Q: The target is a MORN repeat variant from Flavobacteriaceae: MKKSILFSLLFMISGISLSQPIHLENRYGKKVLFVEDRSIKNEDRYGEKLYHWDGVTIRRKDRYGDKLYHISRNEVRHKNRYGEKLYFFDGQTIRTKDRFGRKLYFLDGRVLREKDKYGEAIFYFKGIPERWVLIATVGYL

The starting nanobody, numbered sequentially along its chain, is: QLQLVESGGGLVQAGGSMRLSCAASRNSDFFRMGWHRQAPGKQRELVAKILFSVAKYADSVKGRFTISRDNTKNTVYLQMNSLKVEDTAVYYCAAHIIPEPDPYWGQGTQVTVSS

Backbone model:
């Protein structure tokens, strides 16, 4: 009994990527993107591949696509680890450039908001989004 | 790279209508587009913005202005109705594209509303 519970909990914590739609504003909003494994697609699972996550880099389309963002710890840079600073993760807040940058977005559970927790809702995620998913969507913004 | 070309401005009488257009030179990376304006002696202010199909407006233009987007032409429009002298300004198109966090700006188009 305890082995089964622990195994289930460890499986849930493993961070296995889930298939999920991304909606505008709230769960009843228009479906605009779809996350599946390491890809983000247009609208739904049959849509055109827009972005690919290789574990450190977000690429255009697929694993052969142009490097767009490099994510290391809290830093998001253009293309690779030597690129220009673009975004910074400060807890639930996404800032420009680094920890001193202006607030751009706030992740309020499953809702991405402008600026802070009082901001307008932009996107709704079916599950808690991974950081690369957040950056792929906010890079659009 | 990205170029924003505004058109449609000019002189119009109060109570009249006008439609602004802004064409982006590149196809779709799901960027946000919008309109800002700057009246003489004032700071540039947001007028309207659109992300996918959801529009937001400044309070001063709600019910009078409509933003819309034609993704097949990479063009955003601003339909301005019931124009007031206070709407006189240079209107700027703005667009955010991947990967840039900061927007690109058009050169602006003058809208003059005469009484």
């Amino acid at each position: 009994m305890k082995k089964s519970i622990l195994f289930s909990l460890l499986f849930m914590i493993s961070g296995i990527s889930l298939s999920q739609p991304i909606h505008l504003e709230n769960r009843y909003g228009k479906k605009v993107l779809f996350v599946e494994d390491r890809s983000i697609k247009n609208e739904d699972r049959y849509g055109e591949k827009l972005y690919h996550w290789d574990g450190v880099t977000i690429r255009r389309k697929d694993r052969y696509g142009d490097k767009l963002y490099h994510i290391s710890r809290n830093e998001v840079r253009h293309k690779n680890r030597y690129g220009e600073k673009l975004y910074f993760f400060d807890g639930q807040t996404i800032r420009t450039k680094d920890r001193f940058g202006r607030k751009l977005y706030f992740l309020d559970g499953r809702v991405l908001r402008e600026k802070d927790k009082y901001g307008e809702a932009i996107f709704y995620f079916k599950g808690i989004p991974e950081r690369w998913v957040l950056i792929a969507t906010v890079g659009y913004l | 790279q990205l170029q924003l070309v505004e058109s449609g401005g000019g002189l119009v009488q109060a109570g009249g209508s006008m439609r602004l257009s802004c064409a982006a030179s590149r196809n779709s990376d799901f960027f946000r587009m919008g309109w800002h304006r700057q009246a003489p002696g004032k700071q540039r202010e947001l007028v309207a913005k659109i992300l996918f199909s959801v529009a937001k407006y400044a309070d001063s233009v709600k019910g009078r202005f409509t933003i819309s987007r034609d993704n097949t032409k990479n063009t955003v429009y601003l339909q301005m109705n019931s124009l007031k002298v206070e709407d006189t300004a240079v209107y700027y198109c703005a667009a955010h594209i991947i990967p840039e966090p900061d927007p690109y700006w058009g050169q602006g188009t003058q809208v003059t509303v005469s009484s």

A: All structures and binding outcomes here are computed predictions, not measurements.

Q: The first mutant is Pro99Asn in the binder's CDR3. The starting design has no reliable pose, so the proline's contacts are unknown. Is this mutant expected to bind worse?

A: Yes, worse, so the start remains the running best. The mutant cannot be placed reliably either, leaving no contacts to explain the result.

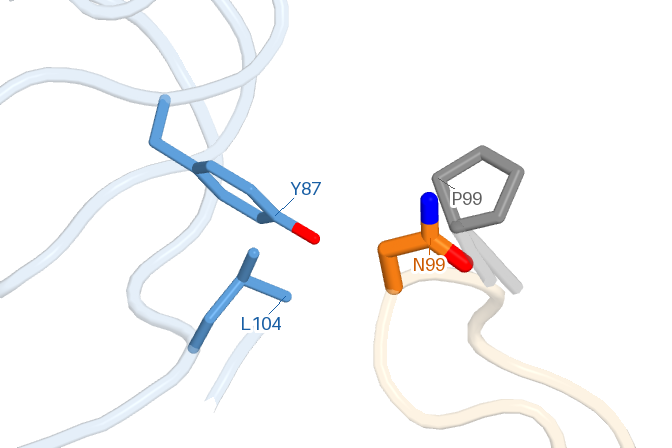
Pro99Asn near target Tyr87 and Leu104, with the old binder laid onto the new pose, the old side chain gray, the new one orange and target residues blue. These views use one predicted model apiece and draw its polar contacts as dashes; the text follows the consensus of the predictions, so the two can differ.

Q: Phe30Asp replaces a CDR1 residue whose partners are also unknown. Does it lose or gain predicted affinity?

A: It loses predicted affinity, and Phe30 stays. With the pose still uncertain, the cause is unclear.

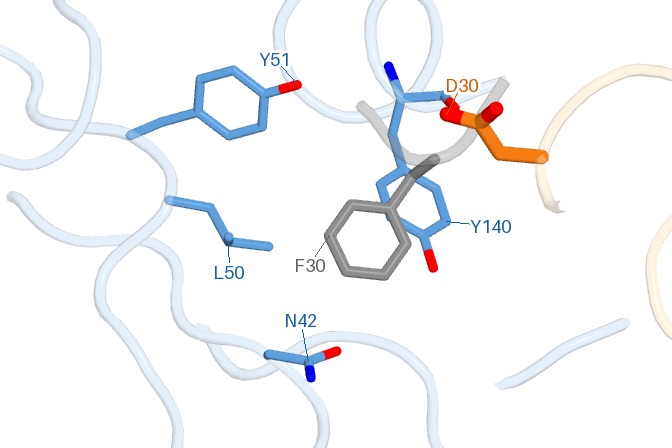
Phe30Asp with target Asn42, Leu50, Tyr51 and Tyr140.

Q: Phe31Ser changes the neighboring phenylalanine, again without known contacts. Is it modelled as a stronger or weaker binder than the running best?

A: Stronger, and it is carried forward. A defined pose emerges, in which Ser31 rests against target Tyr140 and hydrogen-bonds to the backbone of target Tyr140 and Leu141. A small hydroxyl side chain probably suits this end of the target chain better than a bulky ring.

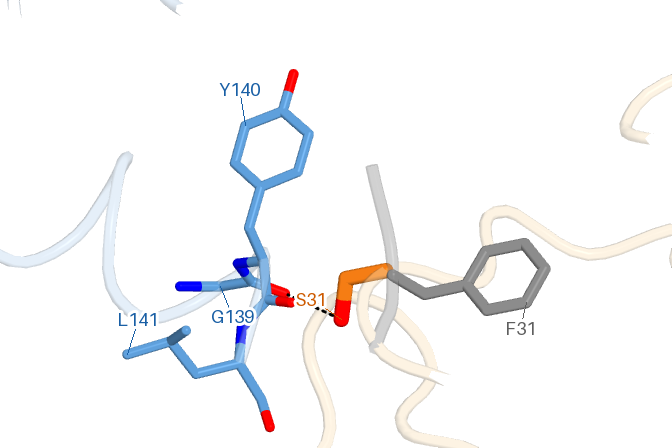
Phe31Ser with target Gly139, Tyr140 and Leu141.

Q: In CDR1, Arg32 forms a salt bridge with target Glu114 and a backbone-to-backbone hydrogen bond with target Tyr140. It also touches target Leu141 and hydrogen-bonds to its backbone. Does Arg32Gln reduce the predicted hold?

A: No, the predicted hold becomes much firmer, making this the running best. Gln32 keeps only the bond to the Leu141 backbone. Binder Leu51 moves from target Leu24 to Tyr140, and binder Pro99 meets target Leu68, while binder Lys49 and Asp102 lose salt bridges to target Glu114 and Arg102, respectively. The shorter, neutral side chain may allow a fit worth more than those charge pairs.

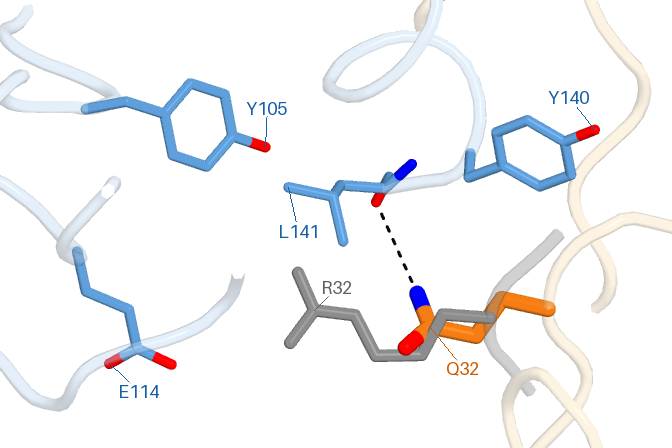
Arg32Gln with target Tyr105, Glu114, Tyr140 and Leu141.

Q: Ile98 in CDR3 lies against target Tyr69, Gly139 and Tyr140. Is Ile98Gln predicted to strengthen or weaken binding?

A: Neither; predicted binding stays about the same, and Ile98 is kept. Glutamine touches target Tyr51, Gly139 and Tyr140 and hydrogen-bonds to target Tyr51, Arg60 and Ala136. These bonds may just repay the cost of burying a polar group.

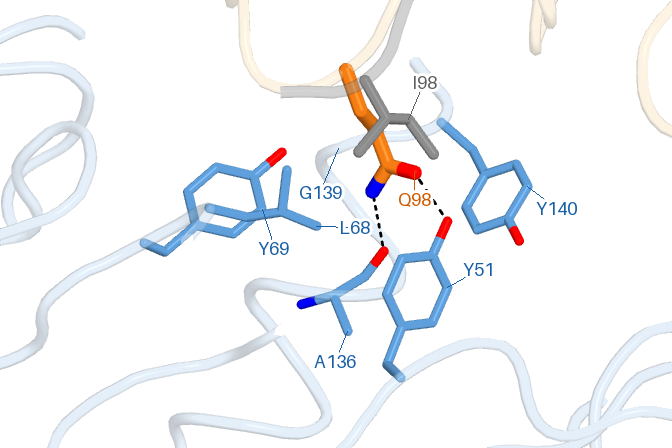
Ile98Gln with target Tyr51, Tyr69, Ala136, Gly139 and Tyr140.

Q: The binder's Leu51, in CDR2, leans on target Tyr140. Is Leu51Thr expected to bind worse?

A: Yes, far worse, so leucine stays. The mutant has no dependable pose. Threonine is shorter, more polar and branched near the backbone, so it probably cannot supply the same nonpolar surface.

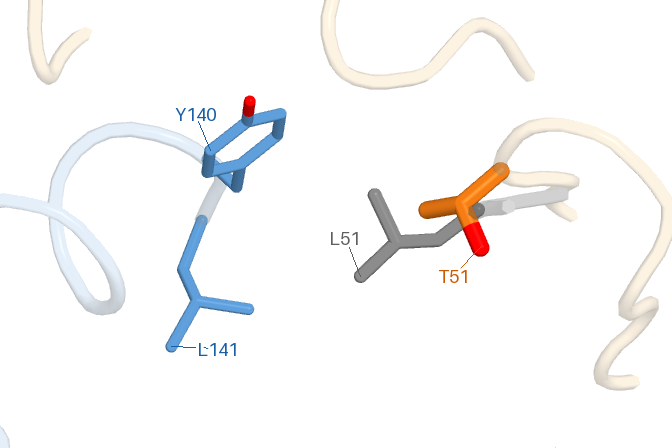
Leu51Thr, laid onto the earlier design's pose, with target Tyr140 and Leu141.

Q: Phe52 in CDR2 nestles among target Val32, Leu33, Phe123 and Tyr140, and its backbone hydrogen-bonds to target Lys30. Does Phe52Gly lose or gain computed affinity?

A: It loses a great deal of computed affinity and is dropped. The binder's placement becomes uncertain. Removing the ring presumably leaves this hydrophobic patch uncovered and loosens the loop.

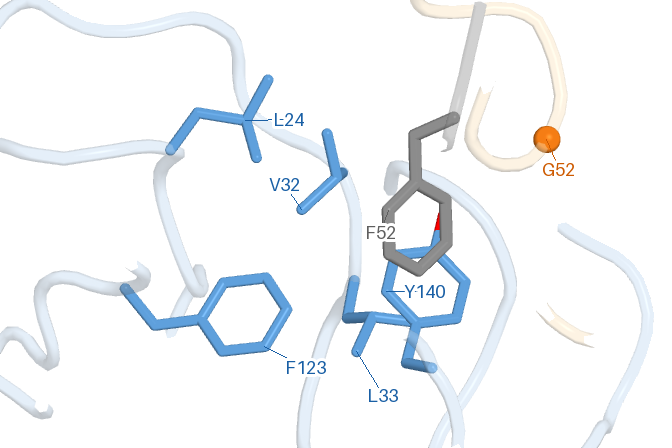
Phe52Gly with target Leu24, Val32, Leu33, Phe123 and Tyr140.

Q: One mutant combines Gln32Tyr, Ile98Gln and Pro99Phe. Gln32 bonds to the backbone of target Leu141, Ile98 touches target Tyr69, Gly139 and Tyr140, and Pro99 touches target Leu68, Tyr69 and His78. Is it a stronger or weaker binder in the prediction?

A: Much weaker, and none of the replacements is kept. No trustworthy pose remains. Ile98Gln alone is about neutral, which casts suspicion on the two added rings, but their effects cannot be separated.

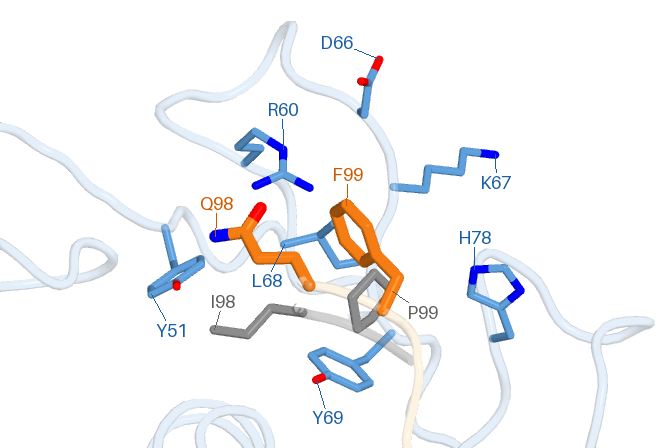
Pro99Phe and Ile98Gln, laid onto the earlier design's pose, with target Tyr51, Arg60, Leu68, Tyr69 and His78.

Q: Ile98 still touches target Tyr69, Gly139 and Tyr140. Does Ile98Pro reduce the modelled hold?

A: Yes, the modelled hold is greatly reduced, so isoleucine remains. Proline reaches only target Gly139. Isoleucine and glutamine both reach target tyrosines, so losing that contact, perhaps along with a constrained backbone, is the likely cost.

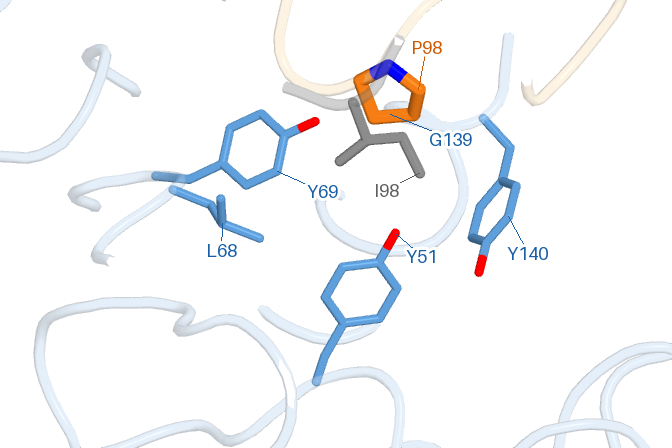
Ile98Pro with target Tyr69, Gly139 and Tyr140.

Q: Phe52Tyr adds a hydroxyl to the ring that sits among target Val32, Leu33, Phe123 and Tyr140. Is it predicted to strengthen or weaken binding?

A: It is predicted to weaken binding sharply, and Phe52 stays. The mutant has no convincing pose. Taken with the glycine result, this suggests that the patch needs a large nonpolar group and accommodates a hydroxyl poorly.

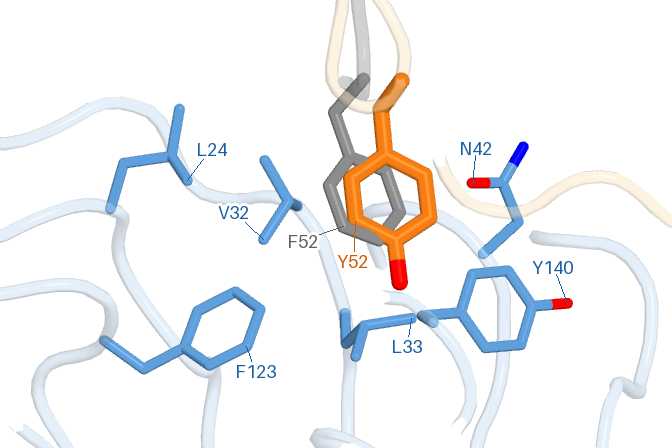
Phe52Tyr with target Leu24, Val32, Leu33, Phe123 and Tyr140.

Q: His96 in CDR3 rests on target Leu141. Is His96Lys expected to bind worse?

A: No, better, and it becomes the running best. Lys96 keeps that contact and hydrogen-bonds to the backbone of target Gly139. Binder Gln32 gains a bond to the backbone of target Tyr140, while binder Leu51 leaves that tyrosine. Lysine's flexible stem probably preserves the packing while its amine reaches a carbonyl.

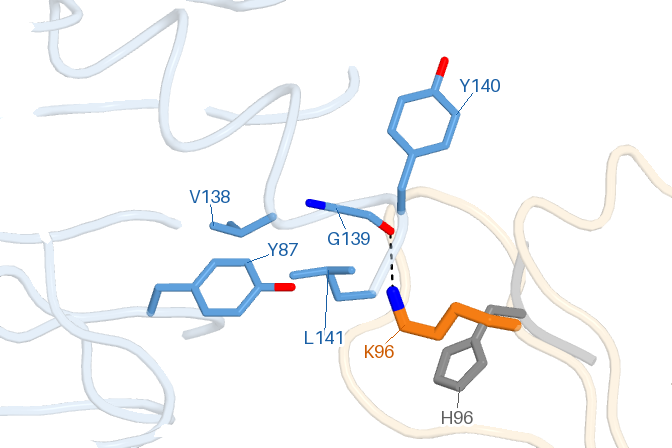
His96Lys with target Gly139, Tyr140 and Leu141.

Q: Gln32 now hydrogen-bonds to the backbone of both target Tyr140 and Leu141. Does Gln32Glu lose or gain predicted affinity?

A: It loses predicted affinity heavily, so glutamine stays. No reliable pose is found. Glutamate has a similar shape but cannot donate hydrogen bonds, and its negative charge is probably unwelcome beside the backbone oxygens at the target's C-terminus.

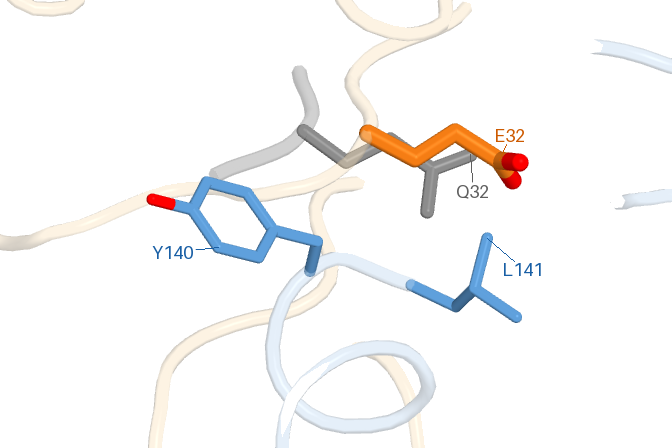
Gln32Glu with target Tyr140 and Leu141.

Q: Ser31Arg, Phe52Tyr and Ile98Thr come together. Ser31 touches and hydrogen-bonds to target Tyr140, Phe52 covers the hydrophobic patch, and Ile98 meets target Tyr69, Gly139 and Tyr140. Is this mutant modelled as stronger or weaker than the running best?

A: Much weaker, and it is set aside. Arg31 touches target Tyr140 without the hydrogen bond. Tyr52 contacts target Leu24, Val32 and Phe123 but not Leu33 or Tyr140. Thr98 touches target Leu68, Tyr69 and Tyr140 and bonds to the Gly139 backbone. Binder Gln32 and Lys96 lose hydrogen bonds, although binder Lys49 pairs with target Glu114. Phe52Tyr is harmful alone and plausibly contributes here.

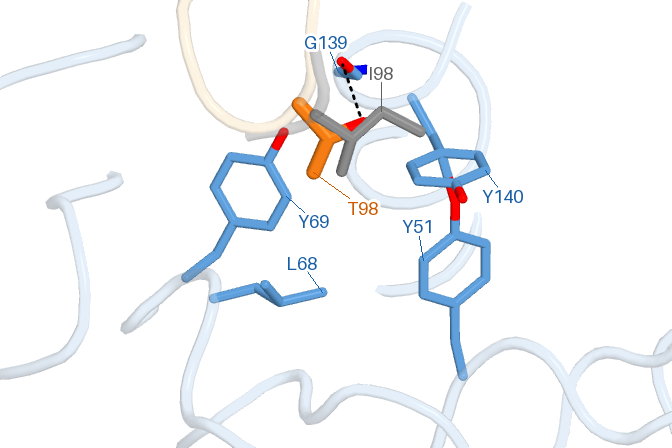
Ile98Thr with target Leu68, Tyr69, Gly139 and Tyr140.

Q: Another mutant joins Asp29Thr in CDR1 with Pro99Gln and Pro101Leu in CDR3. Asp29 grazes target Arg60, Pro99 touches target Leu68 and Tyr69, and Pro101 touches target Leu86 and Tyr87. Do they reduce the predicted hold?

A: Yes, the predicted hold is reduced, and the running best stands. Thr29 has no steady partner, Gln99 hydrogen-bonds to target Arg60 and the Leu50 backbone, and Leu101 meets target His78 and Leu86. The pose shifts, and binder Phe52 loses target Lys30 and Leu33. That may outweigh the new contacts, though no single replacement can be blamed.

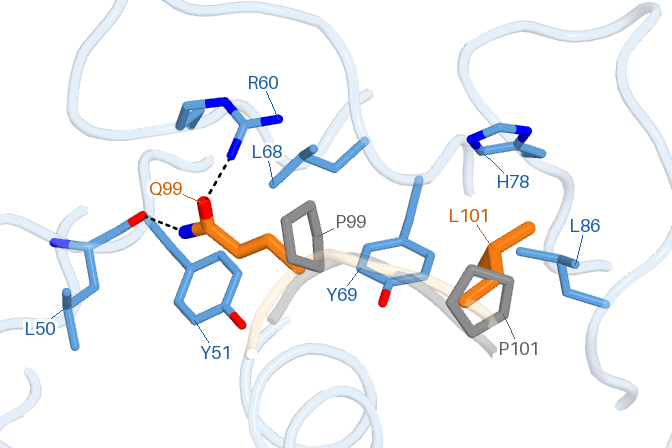
Pro99Gln and Pro101Leu, with the old binder laid onto the new pose, near target Leu50, Arg60, His78 and Leu86.

Q: Ser53Gly in CDR2 comes with Pro99Asn and Pro103Asp in CDR3. Ser53 brushes target Lys30, Pro99 touches target Leu68 and Tyr69, and Pro103 has no consistent contact. Is this mutant predicted to strengthen or weaken binding?

A: It is predicted to strengthen binding, and all three are carried forward. Asn99 lies against target Tyr51 and Tyr69, hydrogen-bonds to both, and makes a backbone-to-backbone bond with target Gly139. Gly53 has no steady partner, and Asp103 only skims target Leu141. Binder Leu51 and Val54 gain packing, while binder Ile98 loses some and Lys96 loses its hydrogen bond. Asn99 looks useful, but Pro99Asn alone does worse in the starting design, so any benefit seems to depend on context, and credit belongs to the set.

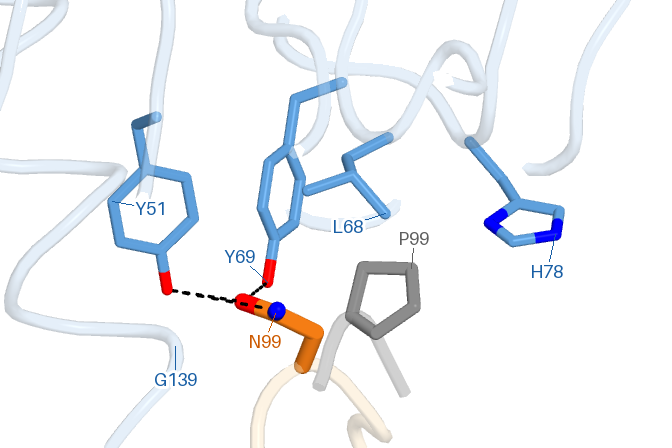
Pro99Asn with target Tyr51, Leu68, Tyr69 and Gly139.

Q: Ser31Glu, Leu51Gln and Pro101Ile span all three loops. Ser31 touches target Tyr140 and bonds to its backbone, Leu51 touches target Leu24, and Pro101 touches target Leu86. Is this mutant expected to bind worse?

A: Yes, far worse, and it is not kept. The pose is no longer well defined. A negative charge near backbone oxygens and a polar group replacing leucine are both plausible causes, but neither is isolated.

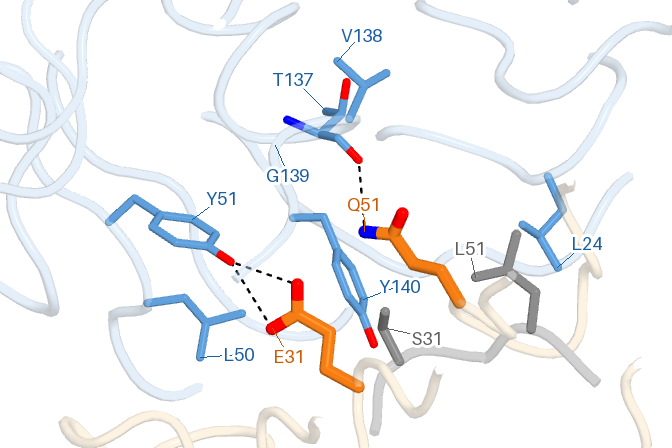
Ser31Glu and Leu51Gln with target Leu24, Gly139 and Tyr140.

Q: Which design ranks best overall?

A: The one carrying Phe31Ser, Arg32Gln, Ser53Gly, His96Lys, Pro99Asn and Pro103Asp. It has a confidently modelled interface and is predicted to bind far better than the start. Its sequence is: QLQLVESGGGLVQAGGSMRLSCAASRNSDFSQMGWHRQAPGKQRELVAKILFGVAKYADSVKGRFTISRDNTKNTVYLQMNSLKVEDTAVYYCAAKIINEPDDYWGQGTQVTVSS

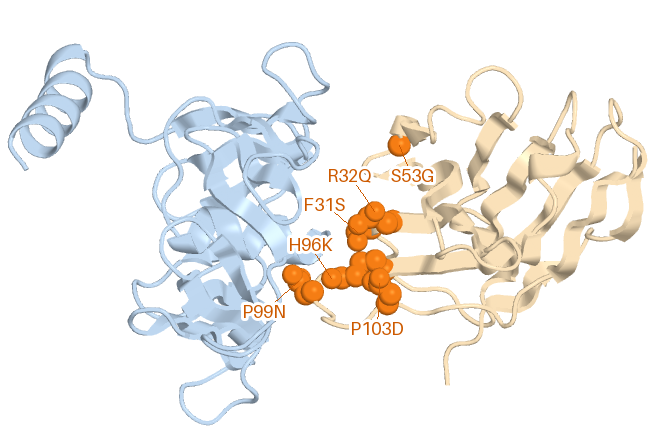
The whole final complex, with the target pale blue, the binder pale orange and the side chains that differ from the start as orange spheres.

Q: What does this target want from a binder?

A: The predictions favor neutral hydrogen-bond donors in CDR1, Ser31 and Gln32, facing the backbone of target Tyr140 and Leu141. In CDR2 they favor nonpolar bulk, with Leu51 on target Leu24 and Phe52 across target Leu24, Val32, Leu33, Phe123 and Tyr140. Binder Val54 adds packing and binder Lys56 pairs with target Glu120, though neither is varied.

In CDR3 they favor Lys96 beside target Leu141 and a side chain at 98 that reaches target Tyr140, either isoleucine or glutamine. Asn99 against target Tyr51 and Tyr69 is supported only together with Gly53 and Asp103.

They disfavor aspartate at binder position 30, phenylalanine at 31, arginine or glutamate at 32, threonine at 51, glycine or tyrosine at 52, and proline at 98.